# Side-chain chemistry of a minibinder against SdhE

The FAD assembly factor SdhE from Rhodospirillales poses a mixed chemical problem. The site considered here combines an arginine-rich helix bearing a phenylalanine with neighbouring loops that offer backbone groups, prolines and further charges. A binder must cover nonpolar surface while compensating polar groups for the water they lose.

Target sequence: MDARRRRILFRARHRGTHETDLLVGGFVAETIGTLDEAGLDALEAVLELPDPDLFDWLTGRRAVPAEAETPMLRAMVDWTQARRGAGRG

Starting minibinder, 88 residues: SPLALLEEEYDEEDPEEIEEMARYLPPYMGISDFGKLVKKMTVDDLKDVLDELGVEYDEVDEDDEDDIELIRDMAYYYAFMYLYRRRQ

Modelled complex:
């Protein structure tokens, strides 16, 4: 894996809290190997969002506002929601 | 040593800023005085930090900016977490 992808994955996995590390890091670990340069740009933009906003959106506490919607952020939210909903009633 | 410089800077940070750094760790590197010191470190300084902490890292290609910034992100994270976890 090239240095750009290794750096993105490191930052995704080392956000400072266990739950955020698992959610953001998990999505990035599953997806980063298949992304082209435009996908990596989109992912980096998502990772630069403030963690309080990102965490609230990933967990469903707040809806993603229309002005923040991107395909990559939506993919991360959907991935997170599927994981959190699996096996829970 | 470079880690000792980071410890000195850490000890001078406002406790409220330390808690904020812990919540926003990657983005906060560019804002805090601790993070600004890490940004000024050479690759050799960054390696010395990680060596003293016992953290392993891959060989750094100094012609690759992403490789340099990876070891900088590592030194920042592991130094901060080491100092943060030493609190009572």
């Amino acid at each position: 894996m090239d240095a750009r992808r290794r750096r993105i994955l490191f930052r995704a996995r080392h956000r400072g809290t266990h739950e955020t590390d698992l959610l953001v890091g998990g999505f990035v670990a599953e997806t980063i190997g298949t992304l082209d340069e435009a996908g990596l740009d989109a992912l980096e933009a998502v990772l630069e969002l403030p963690d309080p906003d990102l965490f609230d959106w990933l967990t469903g506490r707040r809806a993603v506002p229309a002005e923040a919607e991107t395909p990559m952020l939506r993919a991360m939210v959907d991935w997170t929601q599927a994981r959190r909903g699996a096996g829970r009633g | 040593s470079p880690l000792a410089l980071l410890e000195e800077e850490y000890d001078e940070e406002d406790p409220e800023e330390i808690e904020e750094m812990a919540r926003y760790l990657p983005p906060y590197m560019g804002i805090s005085d601790f993070g600004k010191l890490v940004k000024k470190m050479t690759v050799d300084d960054l390696k010395d930090v990680l060596d003293e902490l016992g953290v392993e890292y891959d060989e750094v290609d100094e012609d690759d900016e992403d490789d340099i910034e990876l070891i900088r992100d590592m030194a920042y994270y592991y130094a901060f977490m080491y100092l943060y976890r030493r609190r009572q």

Nothing here is measured: all structures and effects on binding are computed predictions. In each trial, a script makes one or more swaps in the parent sequence, meaning the best design so far. Swaps always refer to binder residues.

## 1. E69Y and M74V

Both positions lie in binder helix 6, where E69 rests against target R7 and M74 against target F10. Predicted binding after these swaps is worse than that of the parent sequence, which is retained.

The new residues keep the same partners, but binder D67 loses contact with target A3. Removing a negative charge near arginine may be costly, as may introducing valine, a short residue poorly suited to helices. The trial cannot separate these effects.

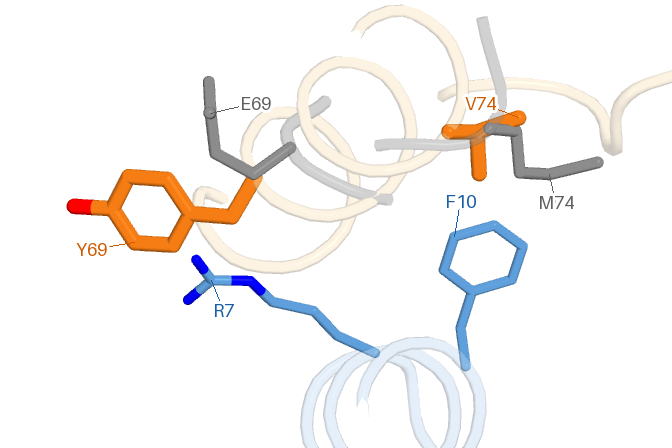
E69Y and M74V beside target R7 and F10, with old side chains in gray, new ones in orange and target residues in blue. Throughout, dashed lines are the polar contacts of just the one model drawn; a bond that most other predictions lack is treated as absent in the text.

## 2. R23S and Y24N

Binder R23, in helix 2, only grazes target R15 and D51, while the loop residue Y24 leans on target P52. Following these swaps, the complex is predicted to be more stable, and both enter the parent sequence.

S23 remains peripheral. N24 lies against target P50 and D51, hydrogen-bonds to the D51 backbone, and makes a main-chain hydrogen bond with the backbone of target R15. Binder L25 gains contact with that arginine, while binder D67 loses target A3. The new hydrogen bonds plausibly secure the loop, though removing a positive charge near target R15 could also help.

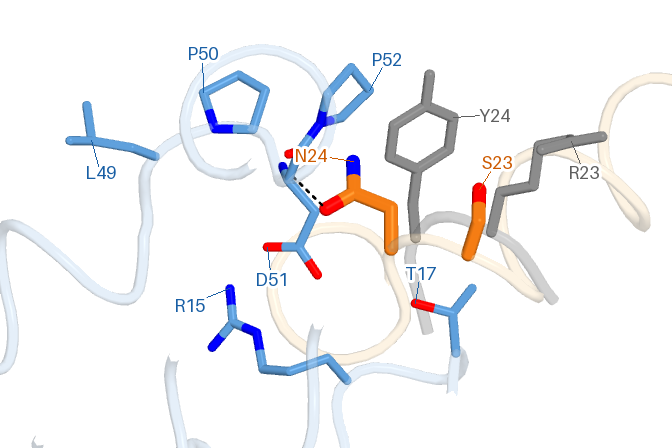
Y24N and R23S with target R15, T17 and L49 to P52.

## 3. L70F and D73N

In helix 6, L70 sits against target R6, R7 and F10. D73 forms a salt bridge with target R7 and touches F10 and R11. The double variant is predicted to be a far weaker binder than the parent sequence and is discarded.

It cannot be placed reliably on the target, so its contacts are unknown. Crowding by the larger phenylalanine and loss of the aspartate's charge are both possible causes.

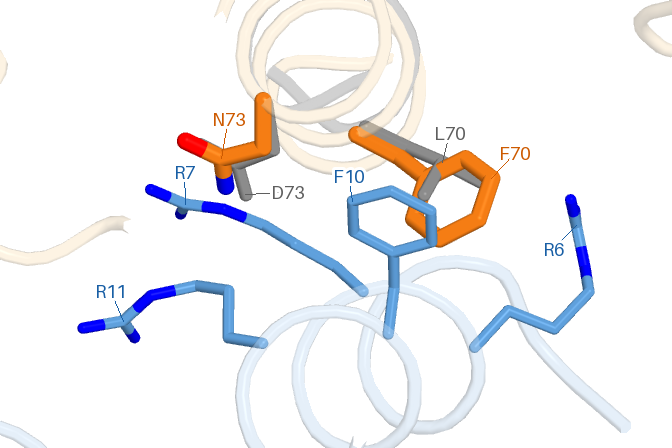
L70F and D73N, overlaid on the parent's pose, with target R6, R7, F10 and R11.

## 4. Y77Q

Binder Y77, further along helix 6, contacts target F10 and H14. In silico, Y77Q should sharply lower affinity, so tyrosine stays.

No dependable arrangement of the complex emerges. Glutamine can form hydrogen bonds but lacks a broad ring face, which suggests that tyrosine's value lies in fitting against the target's aromatic side chains.

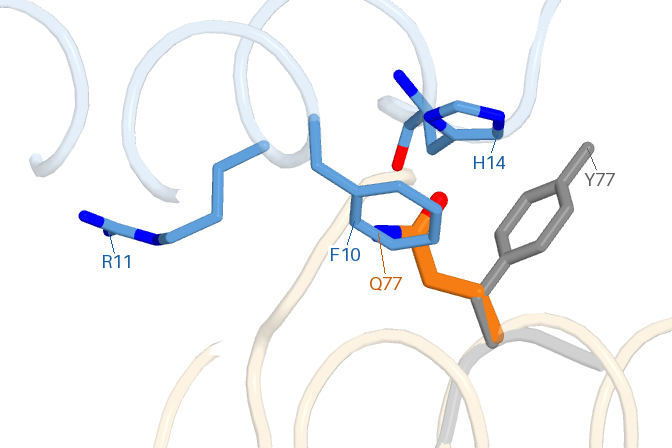
Y77Q, overlaid on the parent's pose, with target F10, R11 and H14.

## 5. D66Y

Tyrosine replaces D66, which touches target A3 and R4 from the early part of helix 6. The predicted outcome for binding is an improvement, and Y66 is carried forward.

Y66 keeps those contacts and adds a hydrogen bond to target R4, although binder L25 no longer nestles against target R15. Tyrosine's greater reach and surface may suit this spot, since arginine offers an aliphatic stem as well as a polar tip.

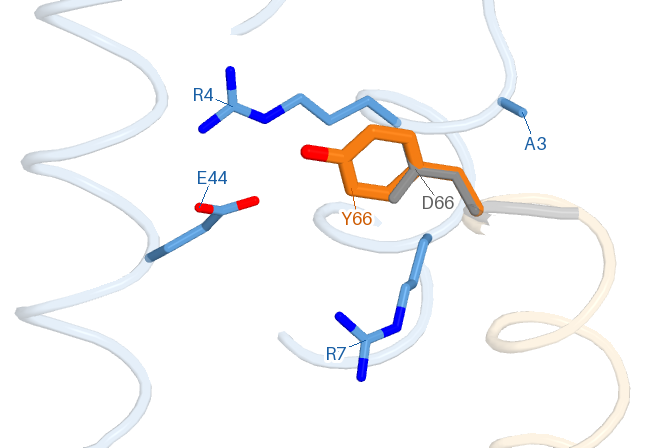
D66Y with target A3, R4, R7 and E44.

## 6. P27S and Y66D

P27, in binder helix 3, touches target E48. Y66 contacts target A3 and hydrogen-bonds to R4. Modelled binding after these swaps is about on par with that of the parent sequence, which remains in place.

S27 only brushes target E48, L49 and P50. D66 keeps its neighbours but lacks the hydrogen bond, and binder N24 loses its backbone bond to target R15. Since reversing D66Y alone should be unfavourable, P27S may compensate, but the contacts do not show how.

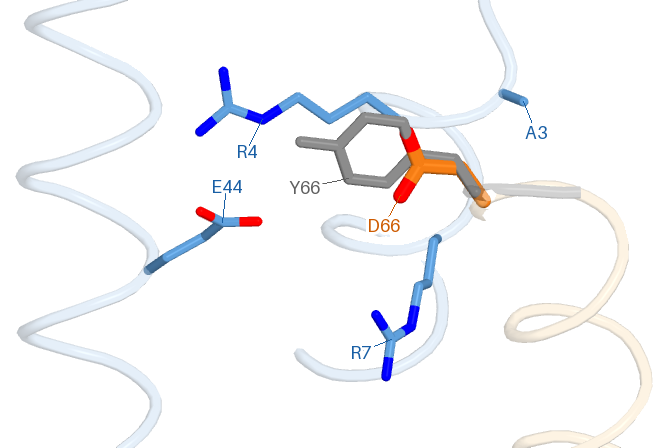
Y66D with target A3, R4, R7 and E44.

## 7. A22N and Y77G

A22, in helix 2, lies at the fringe of target R15, G16 and T17, while Y77 meets target F10 and H14. This variant is expected to be a much weaker binder than the parent sequence and is dropped.

Its position on the target is uncertain. Glycine removes the ring and tends to destabilise helices, so Y77G is the likelier cause, although A22N may contribute.

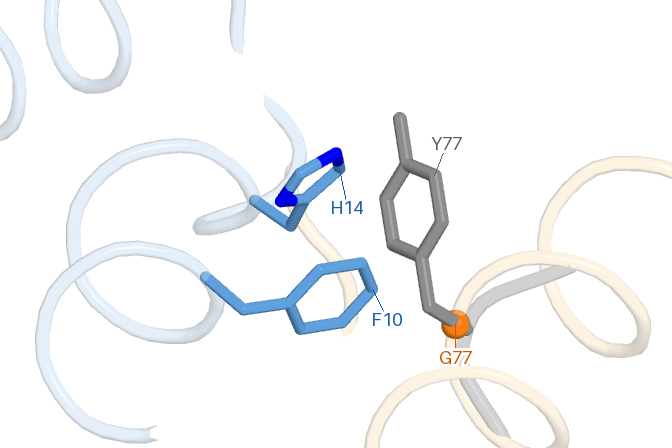
Y77G, superimposed on the parent's pose, with target F10 and H14.

## 8. D67E and L70E

In helix 6, D67 forms a salt bridge with target R6, and L70 lies across target R6, R7 and F10. In silico, the swaps should greatly lower affinity, and neither is kept.

No trustworthy interface is available to inspect. D67E preserves charge, whereas L70E puts a carboxylate where leucine presumably covers arginine stems and a phenyl ring. Nearby positive charge may not repay the cost of burying an acid there.

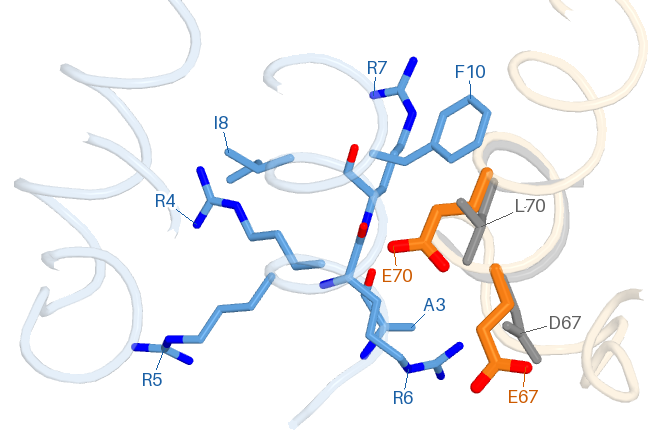
L70E and D67E, superimposed on the parent's pose, with target A3 to I8 and F10.

## 9. D73S and Y77S

Serines replace D73, the salt-bridge partner of target R7, and Y77, the neighbour of target F10 and H14. The computed outcome for binding is a steep decline, and the parent sequence stands.

The variant has no well-defined bound position. Serine supplies neither a charge nor a ring, and either loss could account for the result.

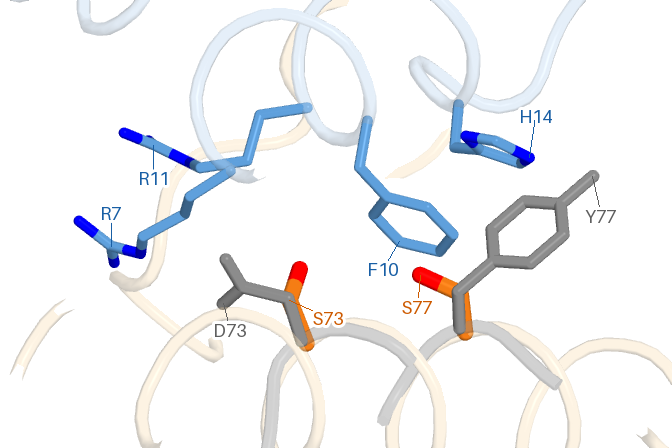
D73S and Y77S, laid onto the parent's pose, with target R7, F10, R11 and H14.

## 10. Y77N

Asparagine replaces the tyrosine that rests on target F10 and H14. Predicted binding after Y77N is far worse than that of the parent sequence, so the swap is rejected.

The placement is too uncertain to assign contacts. As with glutamine, a single swap is responsible, supporting the inference that a polar amide cannot stand in for this ring.

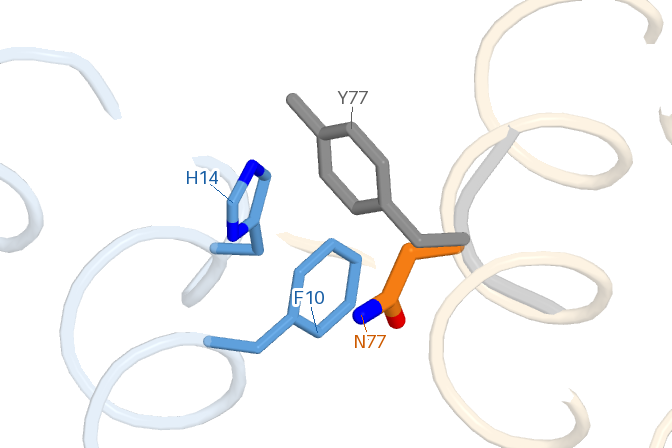
Y77N, laid onto the parent's pose, with target F10 and H14.

## 11. N24R and D73L

Binder N24 hydrogen-bonds to the backbone of target R15 and D51 and lies along P50 to P52. Binder D73 pairs with target R7. Following these swaps, the modelled complex is far less stable, and both are discarded.

No reliable geometry results. Arginine may be too long for the loop site or repelled by target R15, while leucine cannot form the salt bridge. Their separate costs are unknown.

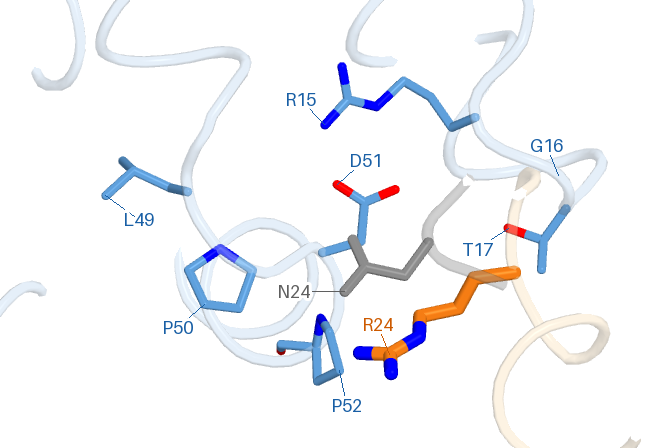
N24R, overlaid on the parent's pose, with target R15 to T17 and L49 to P52.

## 12. L25T and Y77F

In the current parent, L25 of helix 3 shares a backbone hydrogen bond with target R15, and Y77 contacts target F10 and H14. The variant is predicted to be little different from the parent sequence in binding and is not adopted.

F77 preserves the aromatic contacts. T25 only skims target H14, R15 and G16, and binder N24 loses its bond to target R15 and its packing against D51. Unless the swaps offset each other, the ring at binder position 77 appears to matter much more than its hydroxyl.

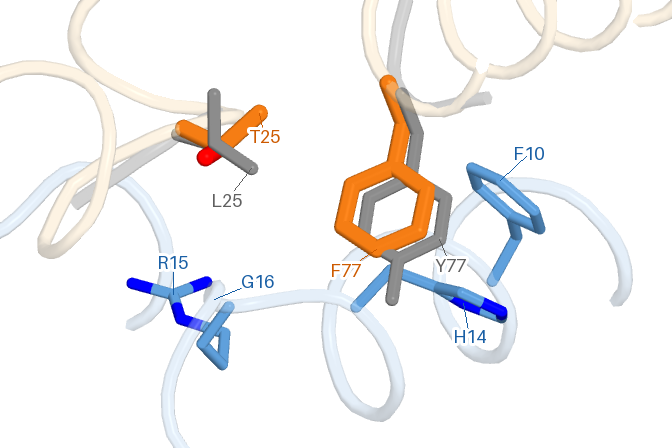
Y77F and L25T with target F10, H14, R15 and G16.

## 13. Y66W and Y77L

Y66 touches target A3 and hydrogen-bonds to R4, while binder Y77 sits against target F10 and H14. In silico, these swaps should lower affinity severely, so both tyrosines remain.

The bound arrangement is unresolved. Given the other swaps at position 77, leucine may be an inadequate substitute for a flat ring despite being hydrophobic. The bulky tryptophan could also be responsible.

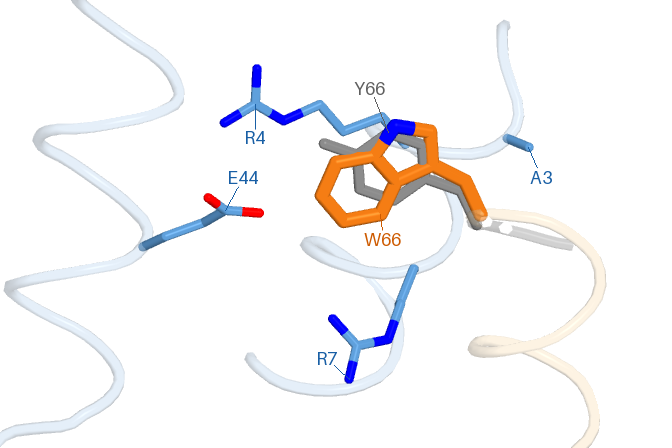
Y66W with target A3, R4, R7 and E44.

## 14. Y66E

Glutamate replaces the tyrosine beside target A3 and R4. The predicted outcome for binding is a decline, and the parent sequence keeps Y66.

E66 still touches these residues and gains a salt bridge with target R7, but it loses the hydrogen bond to R4 and approaches the like-charged target E44. Repulsion and the missing tyrosine interactions probably outweigh the new ion pair.

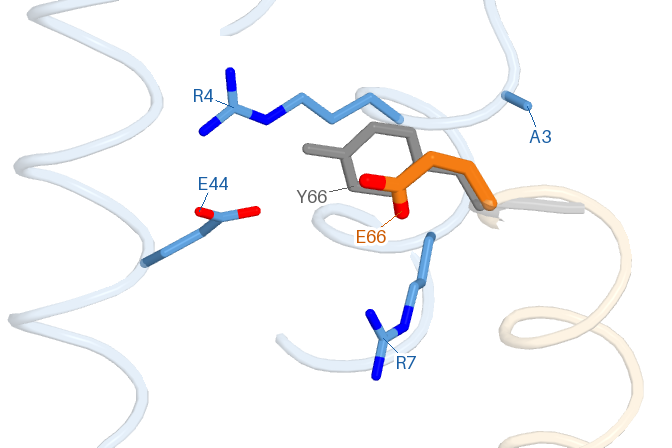
Y66E with target A3, R4, R7 and E44.

## 15. P26Q and D67S

P26, in helix 3, rests on target R15, and binder D67 forms a salt bridge with target R6. Following these swaps, the complex is predicted to be more stable, and both join the parent sequence.

Q26 contacts target R11 and R15 and hydrogen-bonds to the backbone of H14. S67 scarcely reaches target A3, but the binder's loop residue D58 takes over the salt bridge with target R6. Binder N24 and L25 lose their backbone bonds to target R15, and N24 no longer presses against target D51. Glutamine's added reach and the replacement salt bridge may outweigh these losses, though neither swap is tested alone.

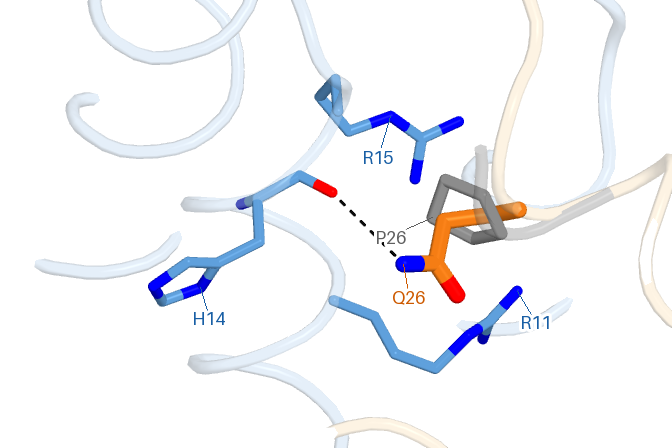
P26Q with target R11, H14 and R15.

## 16. A22V and M74E

A22 has only glancing contact with target R15, G16 and T17, whereas binder M74 lies against target F10. Computed binding after these swaps is far worse than that of the parent sequence, which is unchanged.

The variant cannot be positioned with confidence. A carboxylate against the target's phenyl ring is a plausible cause, but an effect of valine on helix 2 cannot be excluded.

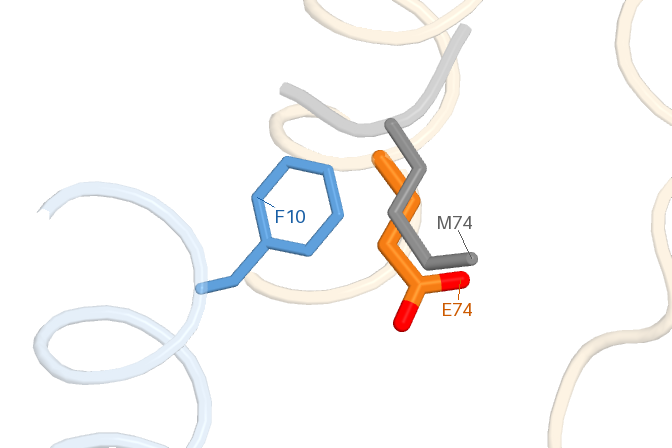
M74E, superimposed on the parent's pose, with target F10.

## 17. D73I

Binder D73 pairs with target R7 while touching F10 and R11. Following D73I, the complex is predicted to be far less stable, and the aspartate is retained.

No credible bound structure is obtained, but here the loss belongs to position 73 alone. A short acid flanked by target arginines appears to provide something that hydrophobic bulk cannot. This also fits the paired trials that place asparagine, serine or leucine here.

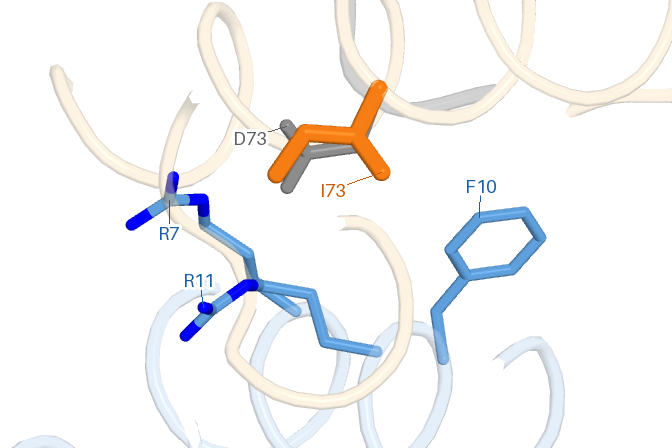
D73I, laid onto the parent's pose, with target R7, F10 and R11.

## 18. L83F

L83 lies late in binder helix 6 and makes no persistent contact with the target. The L83F variant is predicted to be essentially no different from the parent sequence in binding and is not taken forward.

F83 likewise finds no lasting partner, so the position probably lies outside the interface.

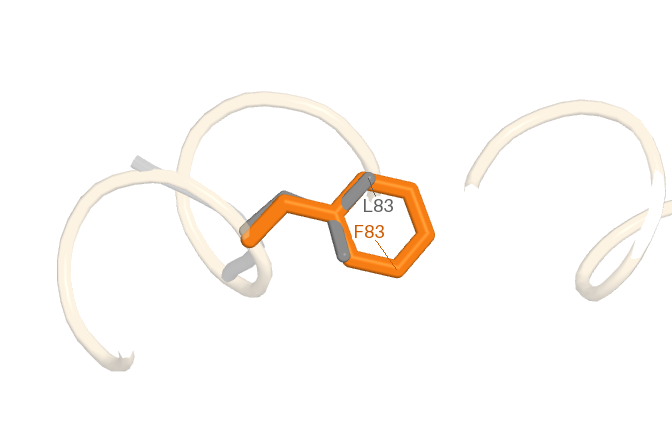
L83F, with no target residue near enough to be drawn.

## The resulting design

The best design overall comes from trial 15 and carries R23S, Y24N, P26Q, D66Y and D67S. Its predicted binding is far better than that of the starting design, and its interface is modelled with confidence.

Final sequence: SPLALLEEEYDEEDPEEIEEMASNLQPYMGISDFGKLVKKMTVDDLKDVLDELGVEYDEVDEDDEYSIELIRDMAYYYAFMYLYRRRQ

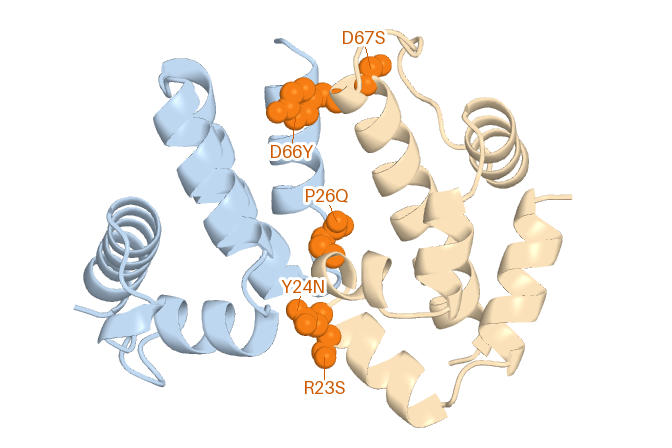
The whole final complex, with the target in pale blue, the binder in pale orange and side chains that differ from the start as orange spheres.

## What the target asks of a binder

The predictions favour an interface built on binder helix 6, with L70, M74, Y77 and Y78 gathered around target F10, and D73 paired with target R7. The clearest preferences are for an aromatic ring at 77, where phenylalanine appears tolerated, and aspartate at 73. Support for leucine at 70, methionine at 74 and glutamate at 69 comes only from paired swaps, and Y78 is untested.

Around this core, the predictions favour side chains that combine close contact with hydrogen bonding: tyrosine at 66 for target R4, asparagine at 24 for the backbone of target D51, and glutamine at 26 for the backbone of target H14. The latter two share their credit with the serines at binder positions 23 and 67. Target R6 can find its acidic partner in either D67 or D58 of the binder.

The models argue against small or polar non-aromatic residues at binder position 77, against removing the charge at 73, and against glutamate at 66 or, less certainly, at 70 and 74. Although the site is rich in arginine, predicted binding appears to depend on placing acids precisely while keeping target F10 in contact with nonpolar side chains.